# Side-chain changes in a minibinder against a PIN family toxin

A histidine stands out among the alanines, valines and leucines of a largely helical site on the target, a PIN family toxin component of a toxin-antitoxin system from Bacteroidota. A 75-residue minibinder against this site was altered one residue at a time, and each candidate was compared with the working design, the best up to that point. All structures and binding effects were computed, and experiments would be needed to confirm them.

Target sequence: MRRGRKRQHPQRVVVDVNILISFLIGKRLGGFLTLLREGEFLLLVSAPLLAEFVDVTARPKFRKHFPVAFAHQLAMTLTEAGELVDVEATSPKPLSRDPKDDYLLMMSKKGKAHVLVTGDSVLLDLERFGSTRIMTARSFTDEYLK

Starting binder sequence: NRREEILKRLVEILAKFFQAKNLEEIIRELKELLEETDDPSLRRKIRFGIAIVKSLQARRRRRRERRERRERREQ

Modelled complex:
């Protein structure tokens, strides 16, 4: 008996830090991690992304939602499950009006991302960067995380 | 075994990362671990850890520099 072929070309996805944190707070993390482990999409990660995640989740306001150790464990899980993209934190040339997030565009290009998921209006206004679609968390959830 | 020991040490160093006041010390520890490691896949993981810590250093430095520029203008 032959079952349907597993996905050979999963969507390659970049997710910004605030979206990852919202999954963590909003209890959608389990579903997200399950789809990642099952290969329903391929998460791209980079050193600037994980450094931002660590830096932001260290802020005191998040302690009522999760302990610091939980954020650390998630960062390690994403590193293991995702595909590493080697990019620098800054672009030598600005890619958007707000260059502090240009690394997301850089990793999308270098990692050949199909989708960049973000809540940043500056990035969303681009609608696309090369072949990468830029979409909200809602649009991503509706399309990929039912 | 040796591979498991190196992995445990990597995890221990990165766990200290979030509590460390001096990220340079964490980088030094990771570089020492890298020198002890021959397995290419483990070396890649250790290098990625170094890259994460260096990226956090740069983030904190840029935040300090922006704050200092704003304070100079307000004076």
């Amino acid at each position: 008996m032959r079952r349907g072929r597993k996905r050979q070309h999963p969507q390659r996805v970049v997710v910004d830090v605030n979206i990852l944190i919202s999954f963590l707070i909003g209890k959608r993390l389990g579903g997200f991690l399950t789809l990642l482990r099952e290969g329903e999409f391929l998460l791209l990660v980079s050193a600037p992304l994980l450094a931002e995640f660590v830096d932001v989740t260290a802020r005191p306001k998040f302690r009522k939602h999760f302990p610091v150790a939980f954020a650390h464990q998630l960062a390690m899980t994403l590193t293991e499950a995702g595909e590493l993209v080697d990019v620098e934190a800054t672009s030598p040339k600005p890619l958007s009006r707000d260059p502090k997030d240009d690394y997301l565009l850089m990793m999308s290009k270098k990692g050949k991302a199909h989708v960049l998921v973000t809540g940043d209006s500056v990035l969303l206004d681009l609608e696309r960067f090369g072949s990468t679609r830029i979409m909200t968390a809602r649009s991503f959830t509706d399309e990929y995380l039912k | 075994n040796r591979r498991e020991e190196i992995l445990k040490r990597l995890v221990e160093i990165l766990a200290k990362f979030f509590q460390a006041k001096n990220l340079e010390e964490i980088i030094r520890e990771l570089k020492e671990l890298l020198e002890e490691t021959d397995d290419p896949s483990l070396r890649r993981k250790i290098r990625f850890g170094i890259a994460i810590v260096k990226s956090l250093q740069a983030r904190r430095r840029r935040r300090r520099e922006r704050r200092e520029r704003r304070e100079r203008r307000e004076q």

In the starting model, L14, F17 and F18 of binder helix 1 lay against target V54, H72 and M76. Binder helix 3 ran from a mostly nonpolar patch around target L50 to the acidic target residues E52 and D55. Every change below was made in the binder.

## F48L

The candidate with F48L was predicted to bind more weakly. The phenylalanine in helix 3 had rested against target S46, A47, L50, T79 and L84, whereas the leucine variant could not be placed reliably. Leucine is also hydrophobic, but may have been too small to cover this patch.

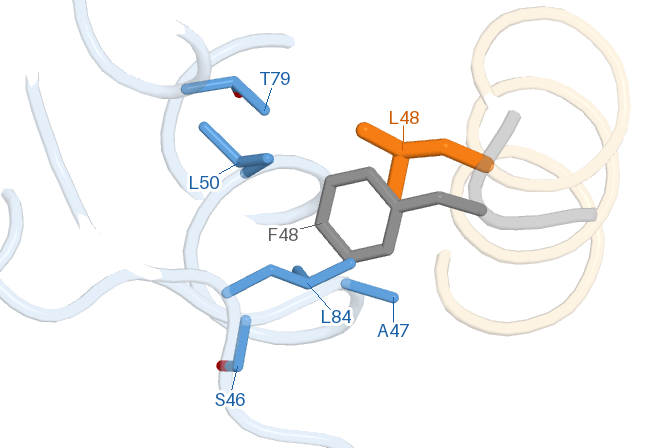
F48L beside target S46, A47, L50, T79 and L84, with the old side chain in gray, the new one in orange and target residues in blue. These views use one predicted model apiece and draw its polar contacts as dashes; a bond that most other predictions lack is treated as absent in the text.

## S55F

S55F gave a poorer predicted binder. The serine in helix 3 had only grazed target A47, P48 and A51, and with phenylalanine the binding mode became uncertain. Those light contacts did not explain the loss.

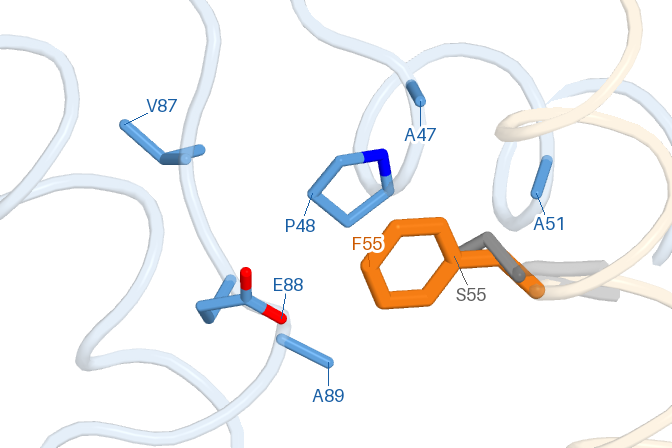
S55F with target A47, P48, A51, V87, E88 and A89.

## R63D

Predicted binding was about the same with R63D, and the change was not kept. A salt bridge from helix 3 to target D55 gave way to two neighbouring negative charges. Tolerance of this reversal suggested that the bridge contributed little.

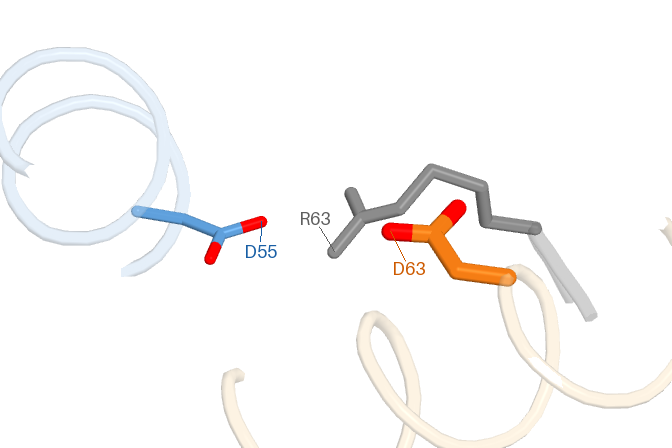
R63D next to target D55.

## F48R

With F48R, the modelled interface deteriorated sharply. The ring's contacts around target L50, T79 and L84 were replaced by no dependable arrangement. A charged side chain was probably costly to bury on this mostly nonpolar surface.

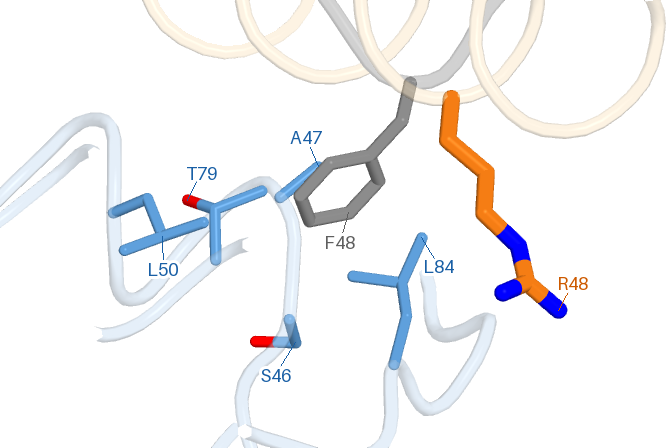
F48R among target S46, A47, L50, T79 and L84.

## R59A

R59A was expected to make a much weaker binder. The binder's arginine in helix 3 had lain along target A51, E52 and D55 and formed a salt bridge with D55, despite the like charge of the target's own R59 nearby. The alanine variant had no well-defined position, plausibly because a methyl group supplies neither reach nor charge.

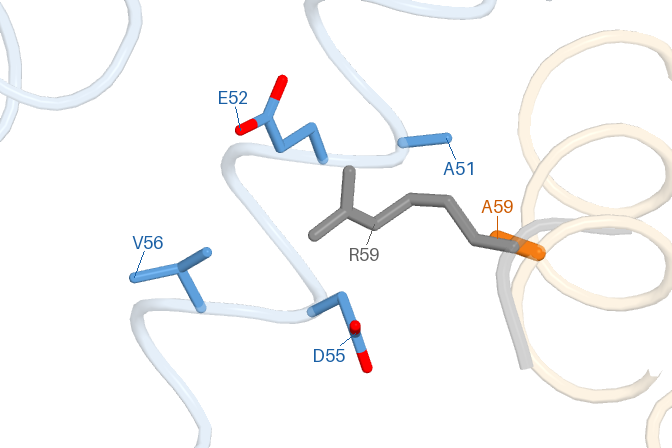
Binder R59A with target A51, E52, D55 and V56.

## I52T

I52T improved the modelled interface and entered the working design. Threonine in helix 3 touched target A47, L50 and A51, just as isoleucine had, so the contacts did not account for the gain. A smaller, more polar side chain that is still branched may have fitted more comfortably.

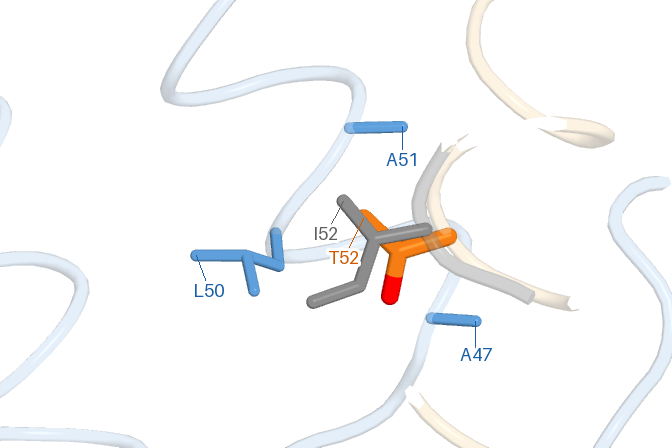
I52T against target A47, L50 and A51.

## L56P

The L56P candidate was a far poorer predicted binder. Leucine had leaned against target D55, but the proline variant could not be positioned with confidence. Proline lacks a backbone amide hydrogen and may have distorted helix 3, besides removing the leucine's contact.

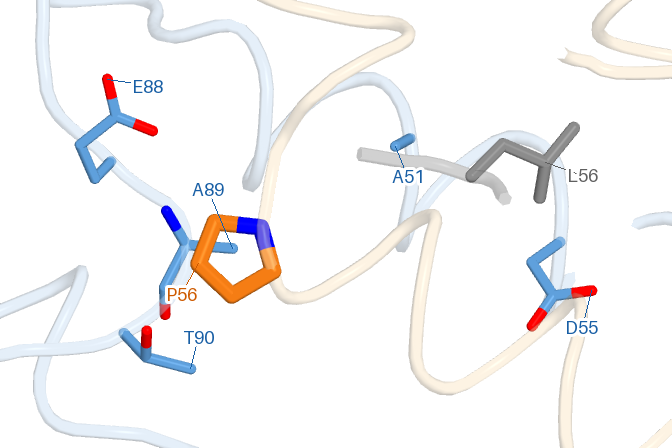
L56P, laid onto the earlier design's pose, near target A51, D55, E88, A89 and T90.

## R59A with T52 in place

Made in the design carrying T52, R59A was again predicted to bind much more weakly. The arginine's salt bridge to target D55 and its contacts with A51 and E52 were removed, and no reliable complex emerged. The threonine evidently did not compensate.

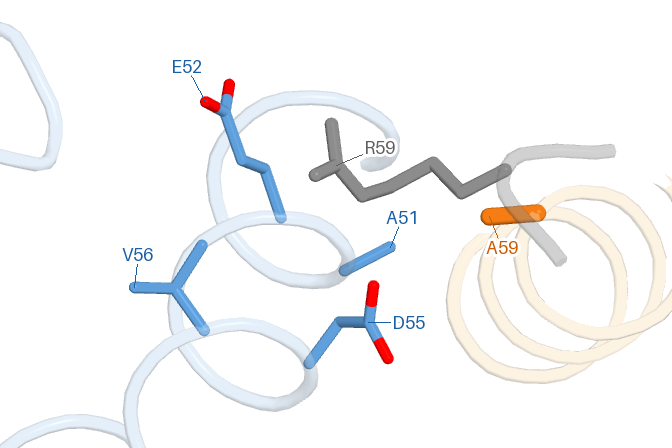
Binder R59A near target A51, E52, D55 and V56.

## L56K

The modelled interface deteriorated greatly with L56K. Although the leucine had touched target D55, a lysine that might have paired with that acid left the binder's placement unresolved. Together with the proline result, this suggested a need for leucine's nonpolar bulk within an intact helix.

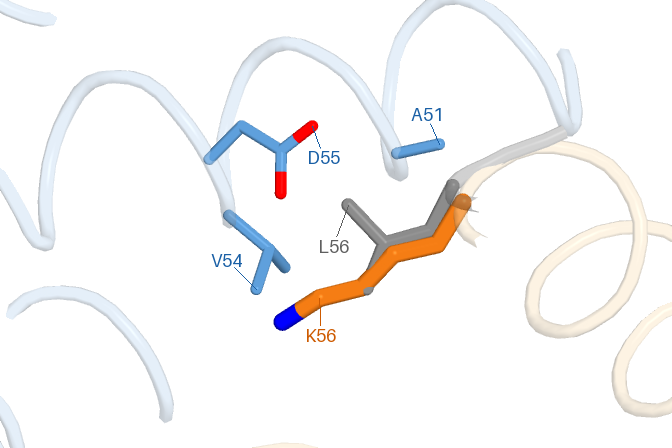
L56K with target A51, V54 and D55.

## R44M

R44M left predicted binding essentially unchanged and was set aside. The arginine in helix 3 had hydrogen bonded to the backbone of target L84, while methionine made no lasting target contact. Elsewhere, binder F18 gained a contact with target A75. The hydrogen bond appeared dispensable.

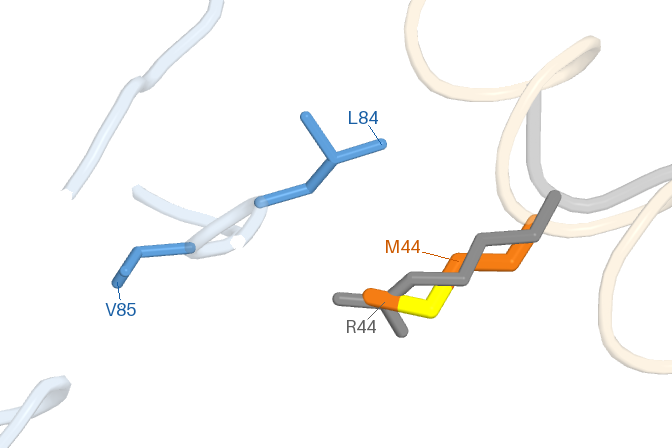
R44M beside target L84 and V85.

## R63T

The R63T candidate was expected to bind about as well as the working design and was not adopted. Threonine had no persistent target contact, but binder R60 took up a salt bridge with target D55 in place of the one lost. As with aspartate here, R63 seemed replaceable.

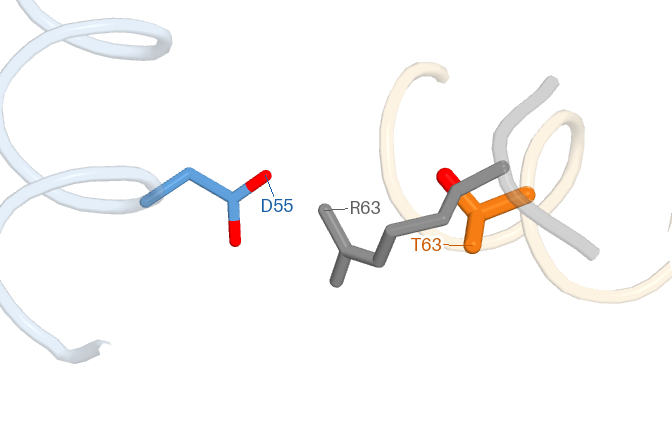
R63T near target D55.

## F18Y

F18Y was predicted to bind much more tightly and was carried forward. The phenylalanine in helix 1 had contacted target V54 and H72. Tyrosine kept both, extended to T57, A58, V68 and A71, and hydrogen bonded to T57.

Binder V11 and A15 also came to rest against target H72, with V11 forming a hydrogen bond to it through the backbone. The added hydroxyl probably found a polar partner while preserving the ring's packing, seating helix 1 more closely.

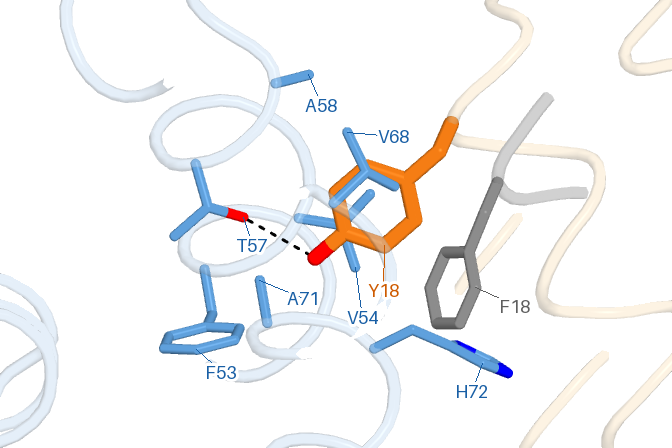
F18Y among target F53, V54, T57, A58, V68, A71 and H72.

## S55D

A much weaker binder was expected from S55D. Serine had brushed target A47, P48, A51 and A89, whereas aspartate lay against P48 alone. Binder T52 lost its contact with target A47, and binder R59 no longer sat close to target R59. A carboxylate was probably ill suited to these nonpolar neighbours, which offered no countercharge.

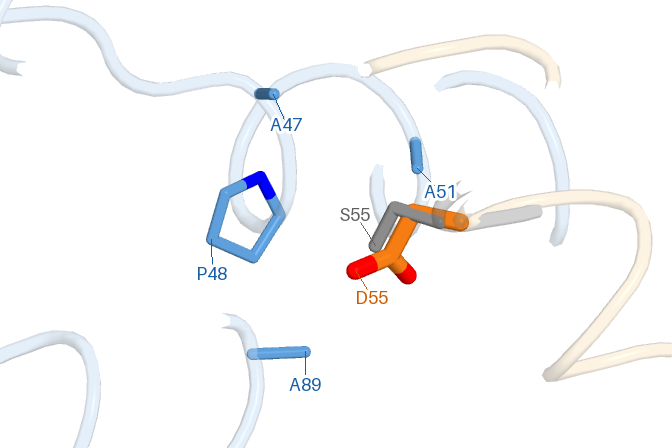
S55D with target A47, P48, A51 and A89.

## T52A

The modelled interface deteriorated with T52A. Alanine retained the threonine's contacts with target A47 and L50 but not A51, and binder L14 lost touch with target M76. If isoleucine had been somewhat large for this position, alanine appeared too small.

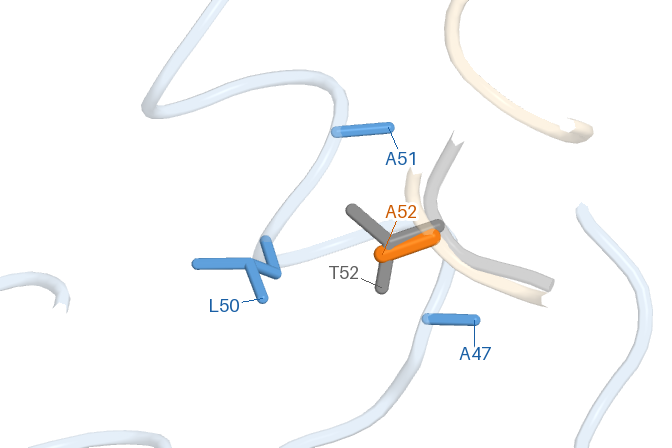
T52A against target A47, L50 and A51.

## F17Q

F17Q produced a better predicted binder, which became the working design. Glutamine in helix 1 touched target V54, as phenylalanine had. Binder R44 lost a salt bridge with target D86, and binder T52 lost contact with target A47 and A51. These losses did not explain the gain, though an aromatic ring was evidently unnecessary here.

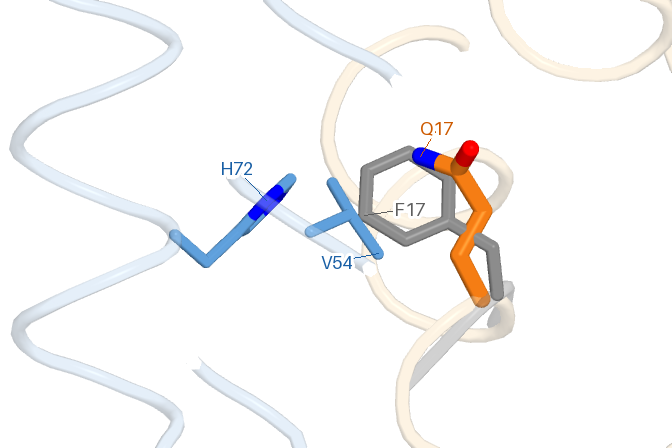
F17Q near target V54 and H72.

## T52A with Q17 in place

In the design carrying Q17, T52A was predicted to bind far more weakly. Threonine had touched only target L50, while alanine touched both A47 and L50, so the contacts offered no explanation. The result was nonetheless consistent with a preference for a small branched side chain.

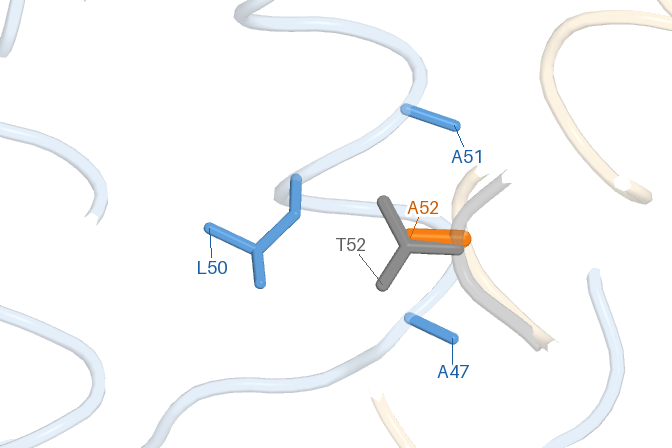
T52A beside target A47, L50 and A51.

## S55Y

S55Y made no clear difference to predicted binding, and serine was retained. Tyrosine replaced glancing contacts with firmer ones at target A47 and P48, while binder T52 and R59 each regained target A51. Bulk alone therefore seemed unlikely to explain the earlier phenylalanine result, although the working design had changed in between.

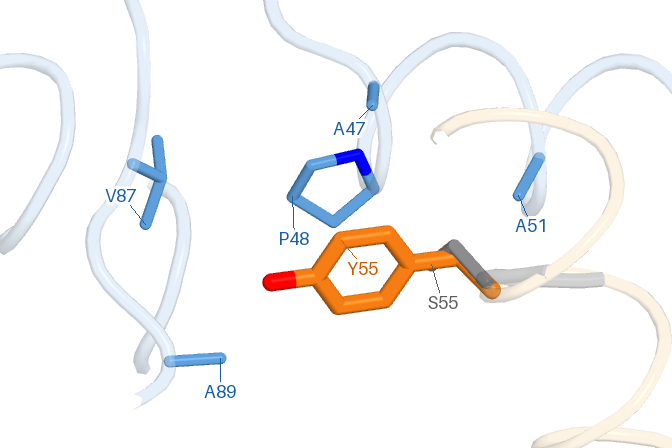
S55Y with target A47, P48, A51, V87 and A89.

## F48Y

With F48Y, the candidate was a much poorer predicted binder. Phenylalanine had covered target V45, S46, A47, L50, T79 and L84, but the tyrosine variant had no trustworthy placement. Unlike at binder position 18, the hydroxyl may have lacked room or a partner. Alongside leucine and arginine, this pointed to a need for a fully nonpolar ring.

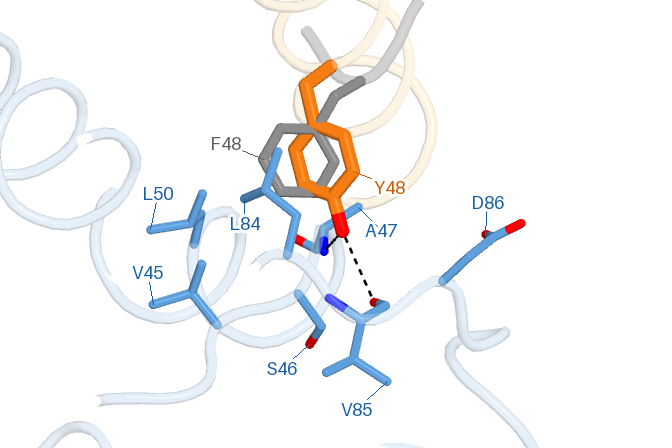
F48Y among target V45, S46, A47, L50, L84, V85 and D86.

## V11I

V11I was expected to give a weaker binder. Isoleucine in helix 1 kept the valine's backbone hydrogen bond and contact with target H72 but lost target M76, and binder F48 lost target V45. Binder Y18 gained target A71, binder T52 gained target A51, and binder R59 formed a salt bridge with target E52. The larger side chain may have shifted the binder into a less favorable fit overall.

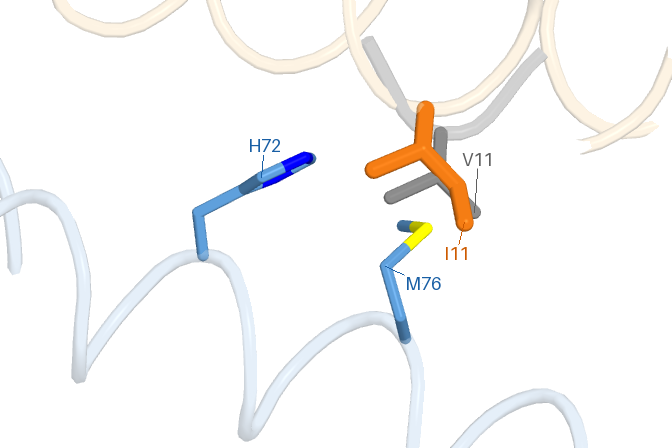
V11I against target H72 and M76.

## The final design

The best design overall carried I52T, F18Y and F17Q. It was predicted to bind much more tightly than the starting design, and its interface was modelled with confidence.

Final binder sequence: NRREEILKRLVEILAKQYQAKNLEEIIRELKELLEETDDPSLRRKIRFGIATVKSLQARRRRRRERRERRERREQ

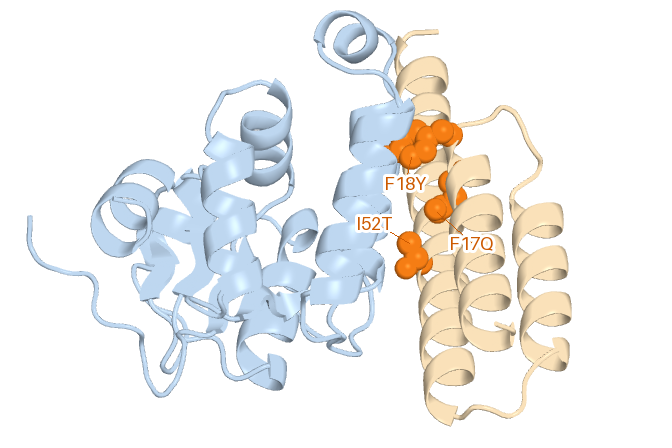
The final complex, with the target in pale blue, the binder in pale orange and the side chains that differ from the start as orange spheres.

## What the predictions favor

On helix 1, the predictions favor tyrosine at binder position 18, with its ring against target V54 and H72 and a hydrogen bond to T57. Around it, binder V11, L14 and A15 cover target H72 and M76. Valine is preferred to isoleucine at position 11, and glutamine to phenylalanine at 17.

On helix 3, they favor phenylalanine at 48 for the patch around target L50 and L84, and threonine at 52 over both isoleucine and alanine. Target D55 is best met by leucine at 56 and the long, positive arginine at binder position 59. Binder positions 44 and 63 appear permissive, and serine or tyrosine can serve at 55.

The predictions argue against leucine, arginine or tyrosine at 48, aspartate or phenylalanine at 55, proline or lysine at 56, and shortening binder R59 to alanine.